The starting design is an antibody Fv whose heavy chain (HC) and light chain (LC) sit against a largely helical target, a CdiI immunity protein domain-containing protein from Aquimarina. All structures and changes in binding here are computed predictions, unconfirmed by measurement.

Target: MLEVKYPFLFQFLTGYFSSADLDNLNDQEVVKSFFSENPFDIINQTQKELNIIIEDTSILAEIGIEANKYFRDDDETISWVKSIAQSFTNELS

Starting design: VH: EVQLLESGGGVVQPGGSLRLSCAASGFTFSKSFMNWVRQAPGRGLEWVSAISNLGFFTYYADSVKGRFTISRDNSKNTLYLQMNSLRAEDTAVYYCAKLDSISLSPDSPPALRYWGQGTLVTVSS VL: DIVMTQSPLSLPVTPGEPASISCRSSQSLLITPDNSLLDWYLQKPGQSPQLLIYLASKRYSGVPDRFSGSGSGTDFTLKISRVEAEDVGVYYCMQGYQTPYTFGQGTRLEIK

This is the structural model for those sequences.
Amino acid sequence: MLEVKYPFLFQFLTGYFSSADLDNLNDQEVVKSFFSENPFDIINQTQKELNIIIEDTSILAEIGIEANKYFRDDDETISWVKSIAQSFTNELS
Amino acid sequence: EVQLLESGGGVVQPGGSLRLSCAASGFTFSKSFMNWVRQAPGRGLEWVSAISNLGFFTYYADSVKGRFTISRDNSKNTLYLQMNSLRAEDTAVYYCAKLDSISLSPDSPPALRYWGQGTLVTVSS
Amino acid sequence: DIVMTQSPLSLPVTPGEPASISCRSSQSLLITPDNSLLDWYLQKPGQSPQLLIYLASKRYSGVPDRFSGSGSGTDFTLKISRVEAEDVGVYYCMQGYQTPYTFGQGTRLEIK
């Protein structure tokens, strides 16, 4: 279960992406909002979970559900997760 | 104007309980990472506890873990610290403090930017 | 836990003279190549702590330019180019890198 195994990622997806359409935010704006509202420790742990979850194929389907996003398959999910992880790296640079 | 106002301190016997409150105004409380920091008389600062903006994560110093519970009510803009099983070494002034994000903006430095005036807790037989 | 070590713990200073306070962390506080999550606070007598320096070297709004911070990773320094009477108090470094957040023991600056 995503919430148990990846608690920081779960909070990020449910707290920030599930409502993004209502706020008219794109993915980059969601990441900026997350950075503006959370301390480094939470951001760092979320980034670590983003980087390792792509190898946990049993859990990938839950990412789209919790982010309120449709992904056609695991490859699209992984691509999206990698793009979010890159956005974290860009915000830290 | 950002304000943090602690209350609920007092004198209590060892093993007793107190609940501290921190009333917040002048910022979006529901988007803040909130902390309790204490200072024993004549001693340095000790971080005690923190809570994430949505309350999903709570953090405690080892010295208070299992005895103290941090909580927040975002509808009332209020931070709480429930202190149980109090000990003499818990005697301190307790501050609430807002930790700003890692945004590199000068308007939001990633630090304990705002502090309350503190409330005194004395644990004495 | 990250241990923060300050020196000296007591710092008597003649007004107009420089002062320097050292802070060392038990592990790196770098969040980027250029930024360390190290803060400096001043607690004046009878007051709550106030932020002076964040990200090791950036002065908070309203802090006089006689205060400067330097250092990176594990070794940090706060300098006051000319100490004034209003600078009396206890100076703390703090790491905000990871919980539990930790302070140095404090440096008491006094006018001699």
């Amino acid at each position: 279960m995503l919430e148990v195994k990846y608690p920081f990622l779960f909070q990020f997806l449910t707290g920030y992406f599930s409502s993004a359409d209502l706020d008219n935010l794109n993915d980059q704006e969601v990441v900026k909002s997350f950075f503006s509202e959370n301390p480094f420790d939470i951001i760092n742990q979320t980034q670590k979970e983003l980087n390792i979850i792509i190898e946990d194929t049993s859990i990938l389907a839950e990412i789209g559900i919790e982010a309120n996003k449709y992904f056609r398959d695991d490859d699209e999910t992984i691509s999206w997760v990698k793009s979010i992880a890159q956005s974290f790296t860009n915000e830290l640079s | 104007e950002v304000q943090l106002l602690e209350s609920g301190g007092g004198v209590v016997q060892p093993g007793g309980s107190l609940r501290l409150s921190c009333a917040a105004s002048g910022f979006t409380f529901s988007k803040s990472f909130m902390n309790w920091v204490r200072q024993a008389p004549g001693r340095g600062l000790e971080w005690v506890s923190a809570i994430s903006n949505l309350g999903f994560f709570t953090y405690y110093a080892d010295s208070v873990k299992g005895r103290f519970t941090i909580s927040r009510d975002n509808s009332k803009n209020t931070l709480y610290l429930q202190m149980n099983s109090l000990r003499a070494e818990d005697t301190a002034v307790y501050y609430c403090a807002k930790l700003d994000s890692i945004s590199l903006s000068p308007d939001s430095p990633p630090a304990l930017r705002y502090w309350g005036q503190g409330t005194l807790v004395t644990v004495s037989s | 836990d990250i241990v923060m070590t300050q020196s000296p713990l007591s710092l008597p200073v003649t007004p107009g003279e420089p002062a320097s306070i050292s802070c060392r962390s038990s592990q790196s506080l770098l969040i980027t190549p250029d930024n360390s999550l190290l803060d400096w606070y001043l607690q004046k007598p009878g007051q709550s702590p106030q932020l002076l320096i964040y990200l090791a070297s950036k002065r908070y709004s309203g802090v006089p330019d006689r205060f400067s911070g330097s250092g990176s990773g594990t070794d940090f320094t706060l300098k006051i180019s000319r100490v004034e009477a209003e600078d009396v108090g206890v100076y703390y470094c703090m790491q905000g890198y990871q919980t539990p957040y930790t302070f140095g023991q404090g440096t008491r600056l006094e006018i001699k």

Numbering is sequential along each chain. Binder residues carry HC or LC, and all others are the target's.

HC F56 and HC F57 lie against Q11, the latter also covering P7 and F8, while HC N53 hydrogen-bonds to Y16. HC F33 rests on P39 and I42, HC K31 forms a salt bridge with E37, and HC S101 bonds to the S36 backbone. HC I102, LC I31, LC L37 and LC Y97 surround F40.

## Mutant 1

Problem: Does HC T58->I with HC D107->S enhance predicted binding?

Solution: Yes, it enhances predicted binding and becomes the running best. Neither position, in CDR-H2 and CDR-H3 respectively, steadily contacts the target before or after, and HC F57 slips off P7. The contacts do not explain the gain, and this pair cannot show which edit is responsible.

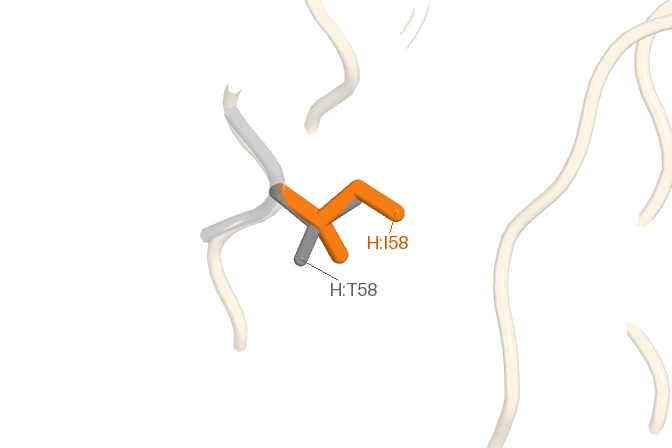
HC T58->I, old side chain gray and new orange, with no target residue (blue in other close-ups) near enough to draw. Here and below, any dashes link polar atoms that lie close in one sampled model; the text counts only contacts that most of the models share.

## Mutant 2

Problem: Does HC F56->G represent an improvement in modelled binding?

Solution: No; modelled binding is neither better nor worse, so the running best stands. The CDR-H2 ring lay against Q11, which glycine only grazes. That packing appears dispensable in this design.

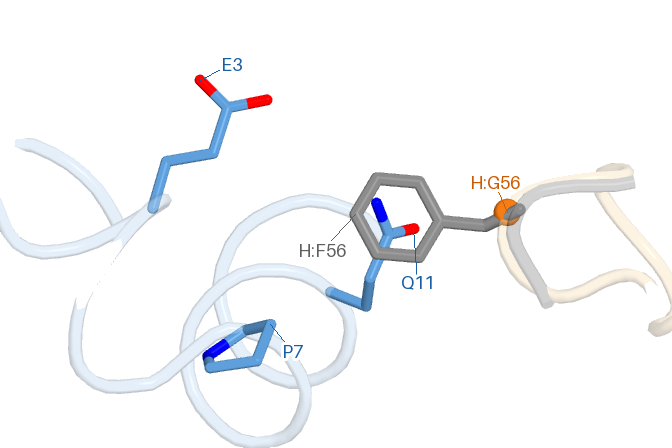
HC F56->G beside target E3, P7 and Q11.

## Mutant 3

Problem: Is predicted binding diminished by HC L54->H with HC L99->P?

Solution: Yes, it is predicted to be greatly diminished. HC L54 in CDR-H2 only brushed Q11, and HC L99 in CDR-H3 only brushed P39, yet the mutant cannot be placed reliably on the target. Proline may distort the base of CDR-H3, but either edit could be responsible.

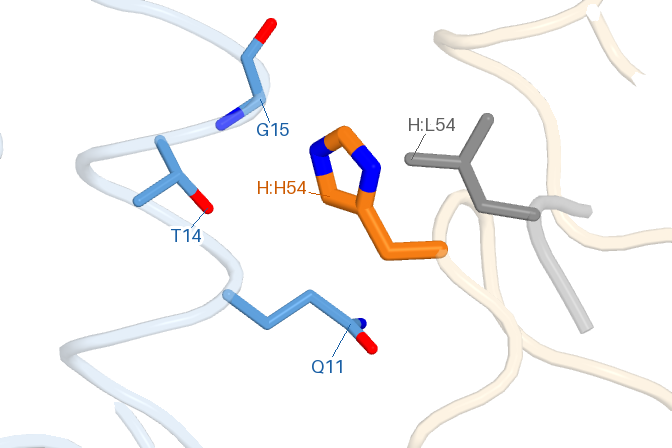
HC L54->H beside target Q11, T14 and G15.

## Mutant 4

Problem: Does HC F33->I with LC I31->G enhance computed binding?

Solution: No, it sharply reduces computed binding, and no dependable pose emerges. HC F33 in CDR-H1 covered P39 and I42, while LC I31 in CDR-L1 lay against F40. Shrinking both probably strips too much packing from one hydrophobic patch.

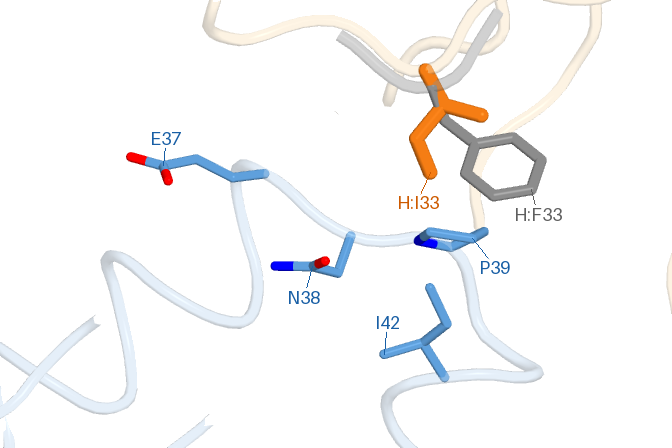
HC F33->I, laid onto the earlier pose, with target E37, N38, P39 and I42.

## Mutant 5

Problem: Is HC D100->G an improvement in predicted binding?

Solution: Yes, a predicted improvement, and it joins the running best. The CDR-H3 aspartate had no steady partner, whereas glycine lightly touches N38, P39 and F40. HC K31 leaves E37 for a salt bridge with D23, adding packing and a backbone hydrogen bond with Y16, and LC L37 leaves F40. Removing a negative charge near an acidic surface may help, as may a more flexible loop.

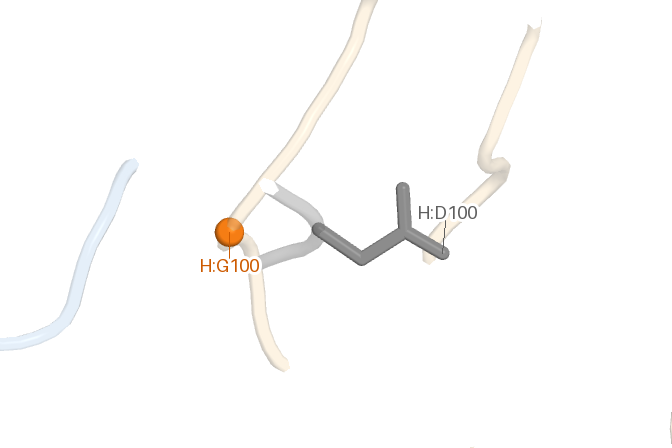
HC D100->G, with no target residue near enough to draw.

## Mutant 6

Problem: Is modelled binding diminished by HC F57->S?

Solution: Yes, modelled binding is greatly diminished. The CDR-H2 ring spanned P7, F8 and Q11, whereas serine offers a hydrogen bond to Q11. The pose shifts, and HC K31 abandons Y16 and D23 for E37. A small polar group apparently cannot replace the ring's packing, even with HC Y59 moving onto F8.

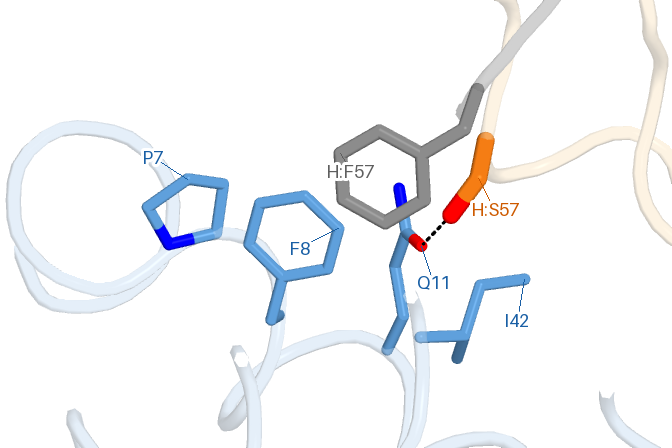
HC F57->S beside target P7, F8, Q11 and I42.

## Mutant 7

Problem: Does HC G100->R with HC S105->A enhance predicted binding?

Solution: No, it reduces predicted binding severely. Within CDR-H3, arginine replaces glycine's light contacts with a hydrogen bond to S33 and a salt bridge to E37. Alanine gives up serine's bond to K32 and merely grazes N24. The binder adopts a different pose, so the new bonds may come at the expense of the overall fit.

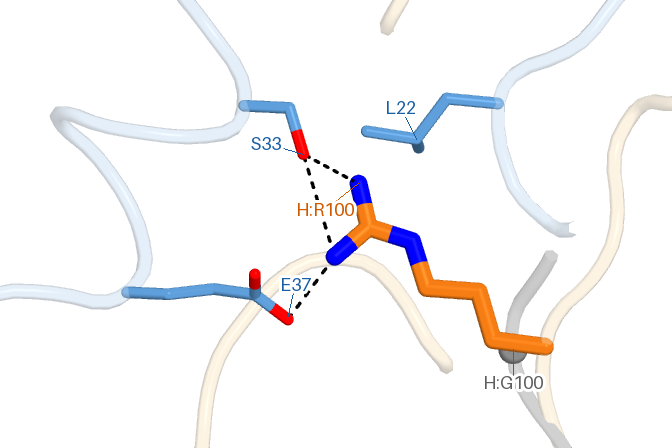
HC G100->R with target L22, S33 and E37, the old binder laid onto the new pose.

## Mutant 8

Problem: Does HC L54->Y represent an improvement in computed binding?

Solution: No, a large computed regression. In the running best, leucine fits against Q11 and T14. Tyrosine reaches Y16 instead, and HC K31 loses Y16 and D23 and returns to E37. The larger ring plausibly crowds the lysine out.

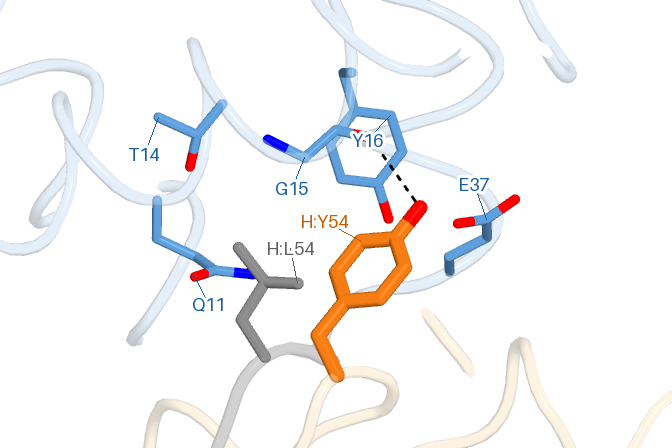
HC L54->Y beside target Q11, T14, Y16 and E37.

## Mutant 9

Problem: Is predicted binding diminished by HC F33->Q?

Solution: Yes, predicted binding falls steeply. Glutamine keeps P39 but loses I42 and the backbone-to-backbone hydrogen bond with E37. The links from HC S32 and HC K98 to E37 also vanish, as does that from HC S105 to K32. The ring seems both to cover hydrophobic surface and to position nearby polar contacts.

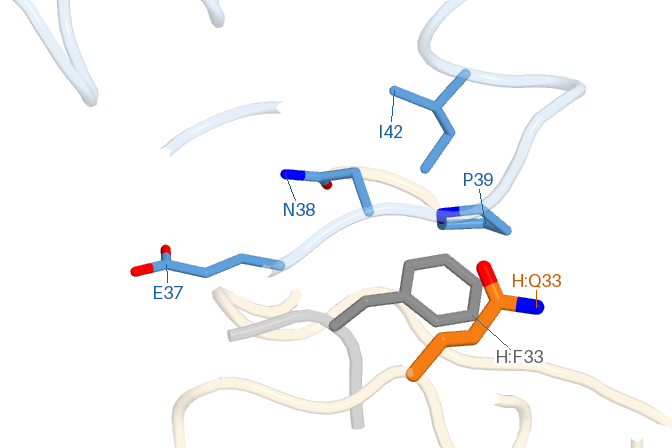
HC F33->Q beside target E37, N38, P39 and I42.

## Mutant 10

Problem: Does HC S32->I with HC S101->T enhance modelled binding?

Solution: No, it reduces modelled binding. Isoleucine in CDR-H1 rests on E37 but cannot supply serine's hydrogen bond. Threonine in CDR-H3 stays against E37 and N38 but loses the bond to the S36 backbone. HC F33 and HC K98 also lose their links to E37. This polar cluster seems to suit small side chains, though the two edits are not separated.

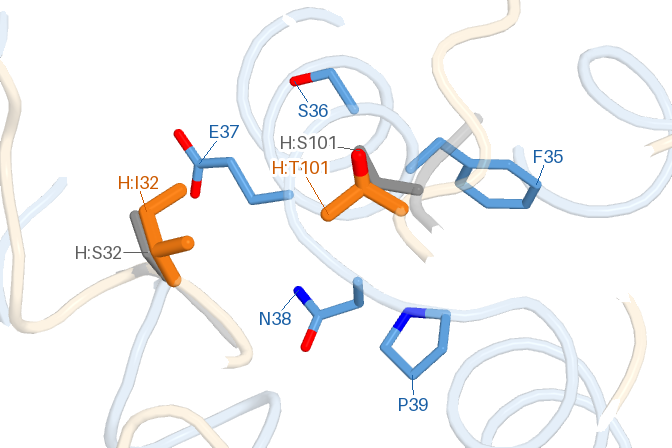
HC S32->I and HC S101->T beside target S36, E37 and N38.

## Mutant 11

Problem: Is HC F57->L with LC Y101->R an improvement in predicted binding?

Solution: No, a large predicted regression. Leucine only skims Q11 and I42, leaving P7 and F8. In CDR-L3, tyrosine brushed P39 and arginine finds no steady partner. The pose shifts, breaking hydrogen bonds to Q11, S36 and E37. Losing the HC F57 ring is a plausible cause, but the arginine may contribute.

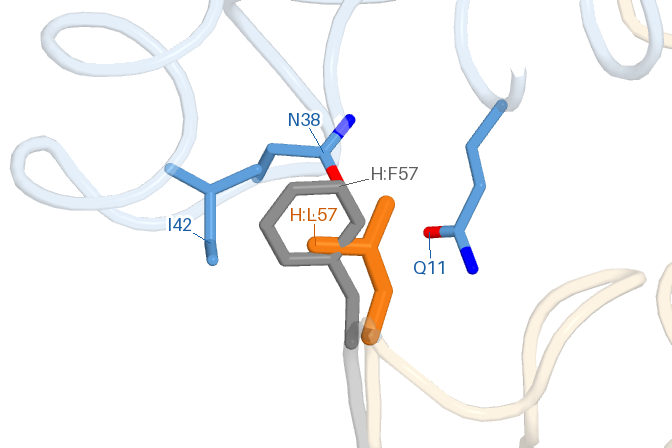
HC F57->L with target Q11, N38 and I42, the old binder laid onto the new pose.

## Mutant 12

Problem: Is computed binding diminished by HC F57->W?

Solution: Yes, computed binding is diminished. Tryptophan retains F8 and Q11 but trades P7 for I42. HC S32 and HC K98 lose E37, and HC S105 loses K32, suggesting that the larger ring unsettles other loops.

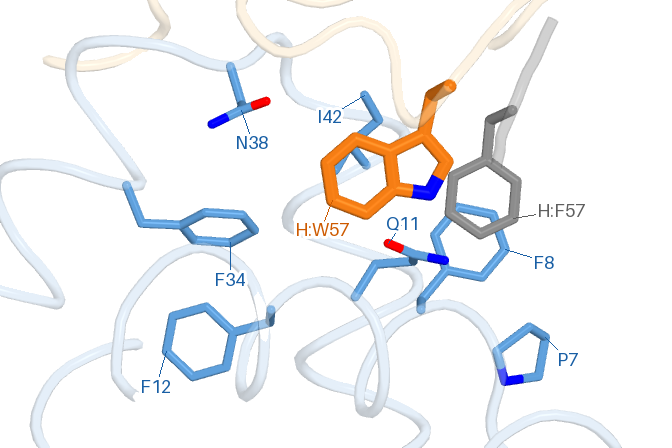
HC F57->W beside target P7, F8, Q11 and I42.

## Mutant 13

Problem: Does HC S107->D enhance predicted binding?

Solution: No, it reduces predicted binding. Serine here hydrogen-bonds to K32 in the running best. The restored aspartate makes no steady contact, despite a charge that could pair with lysine, and HC S105 loses K32 too. This reversal isolates one edit from mutant 1 and supports the serine's value in the present design.

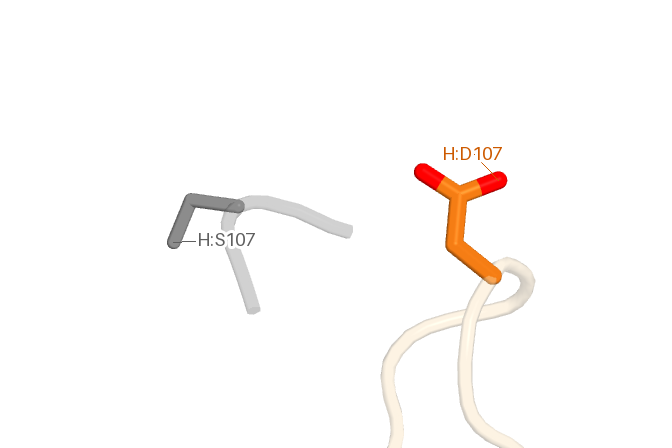
HC S107->D, the old binder laid onto the new pose, with no target residue near enough to draw.

## Mutant 14

Problem: Does LC Y97->V represent an improvement in modelled binding?

Solution: No; modelled binding is about the same, and the edit is not kept. The CDR-L3 tyrosine lay against F40, while valine only grazes F40 and D41. HC S105 loses its bond to K32, but a new one from LC Y101 to D41 may compensate.

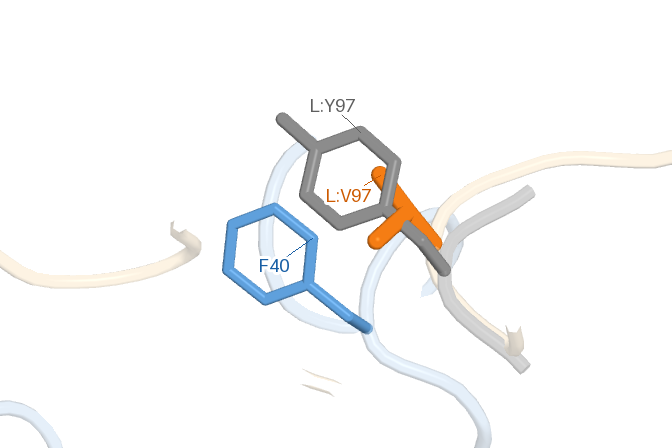
LC Y97->V beside target F40.

## Mutant 15

Problem: Is predicted binding diminished by HC S105->Q?

Solution: No, predicted binding is undiminished, though no better, so the running best stands. Glutamine leaves K32 to lie against E91 and bond to the backbone of N90, E91 and S93, while HC S108 takes over K32. The added bonds may merely repay the cost of ordering and desolvating a longer side chain.

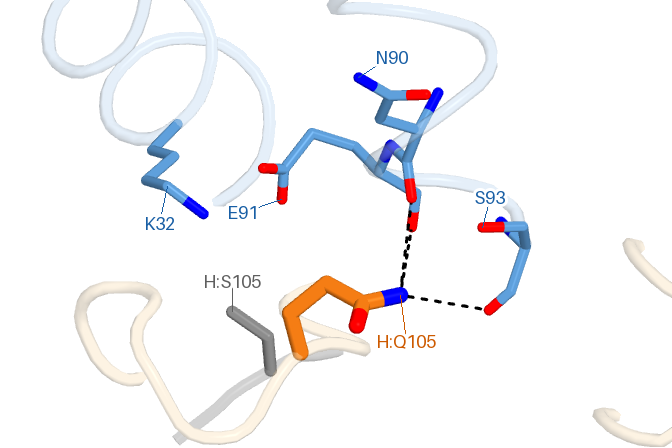
HC S105->Q beside target K32, N90, E91 and S93.

## Mutant 16

Problem: Does HC Y59->R with HC A111->H enhance computed binding?

Solution: No, it reduces computed binding. In CDR-H2, glancing contact with D41 and I42 becomes glancing contact with F8. In CDR-H3, histidine loses alanine's faint touch on S36, and HC P109 comes off K32. These modest changes do not clearly explain the loss or assign it to either edit.

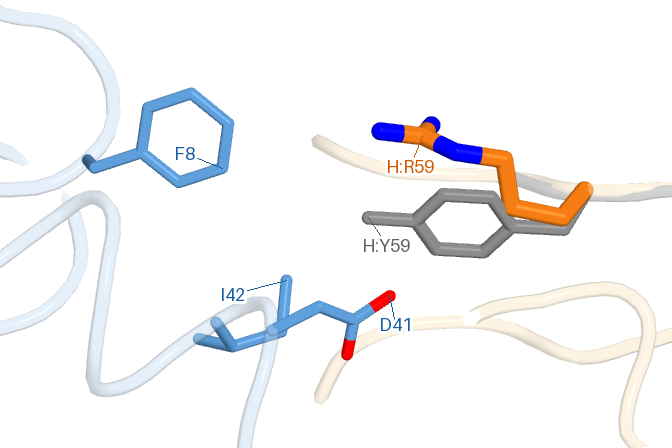
HC Y59->R beside target F8, D41 and I42.

## Mutant 17

Problem: Is HC F57->Y an improvement in predicted binding?

Solution: No, a large predicted regression. Like tryptophan, tyrosine keeps F8 and Q11 but exchanges P7 for I42. LC L37 regains F40, while HC S105 loses K32. The added hydroxyl may be costly to fit against this largely nonpolar patch, though the contacts alone do not explain so large a drop.

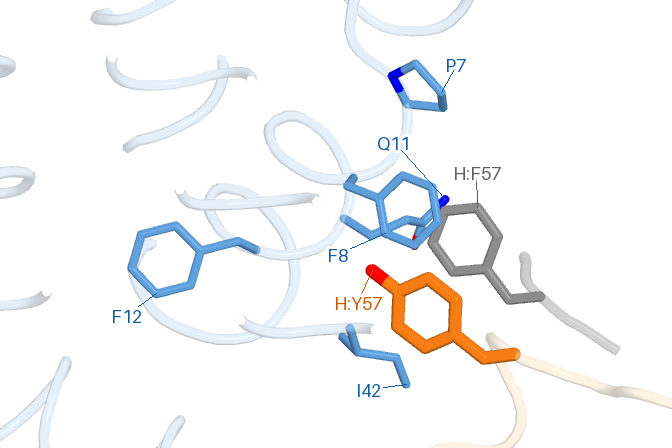
HC F57->Y beside target P7, F8, Q11 and I42.

## What the target wants

The overall best is mutant 5, which carries HC T58->I, HC D100->G and HC D107->S and is predicted to bind far better than the start.

Final design: VH: EVQLLESGGGVVQPGGSLRLSCAASGFTFSKSFMNWVRQAPGRGLEWVSAISNLGFFIYYADSVKGRFTISRDNSKNTLYLQMNSLRAEDTAVYYCAKLGSISLSPSSPPALRYWGQGTLVTVSS VL: DIVMTQSPLSLPVTPGEPASISCRSSQSLLITPDNSLLDWYLQKPGQSPQLLIYLASKRYSGVPDRFSGSGSGTDFTLKISRVEAEDVGVYYCMQGYQTPYTFGQGTRLEIK

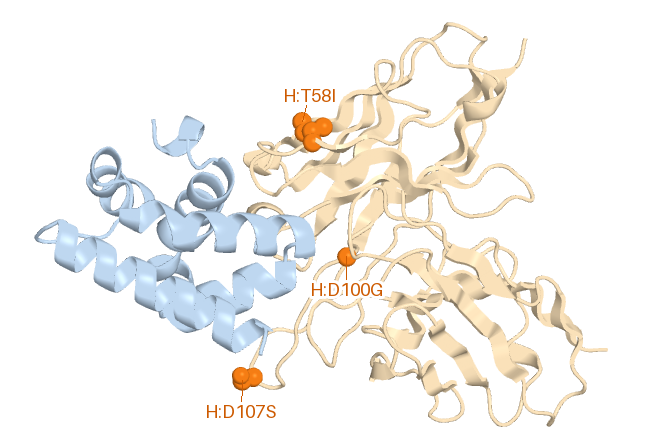
The final complex, target pale blue and binder pale orange, with side chains that differ from the start as orange spheres.

The predictions favor two phenylalanine anchors: HC F57 on P7, F8 and Q11, and HC F33 on P39 and I42. Every mutant replacing either fares worse, even with another aromatic ring at HC 57. Nearby, leucine suits HC 54 better than the bulkier tyrosine.

Around these anchors, they favor an intact polar network: HC S32 and HC K98 on E37, HC S101 on the S36 backbone, and HC K31 on Y16 and D23. CDR-H3 does better with small, uncharged residues, glycine at HC 100 and serine at HC 107, than with aspartate at either. HC F56, HC S105 and LC Y97 each tolerate the one replacement tried alone.

The predictions argue against adding bulk around E37, thinning the hydrophobic cover on P39 and I42, and accepting a new hydrogen bond or salt bridge at the price of a displaced pose.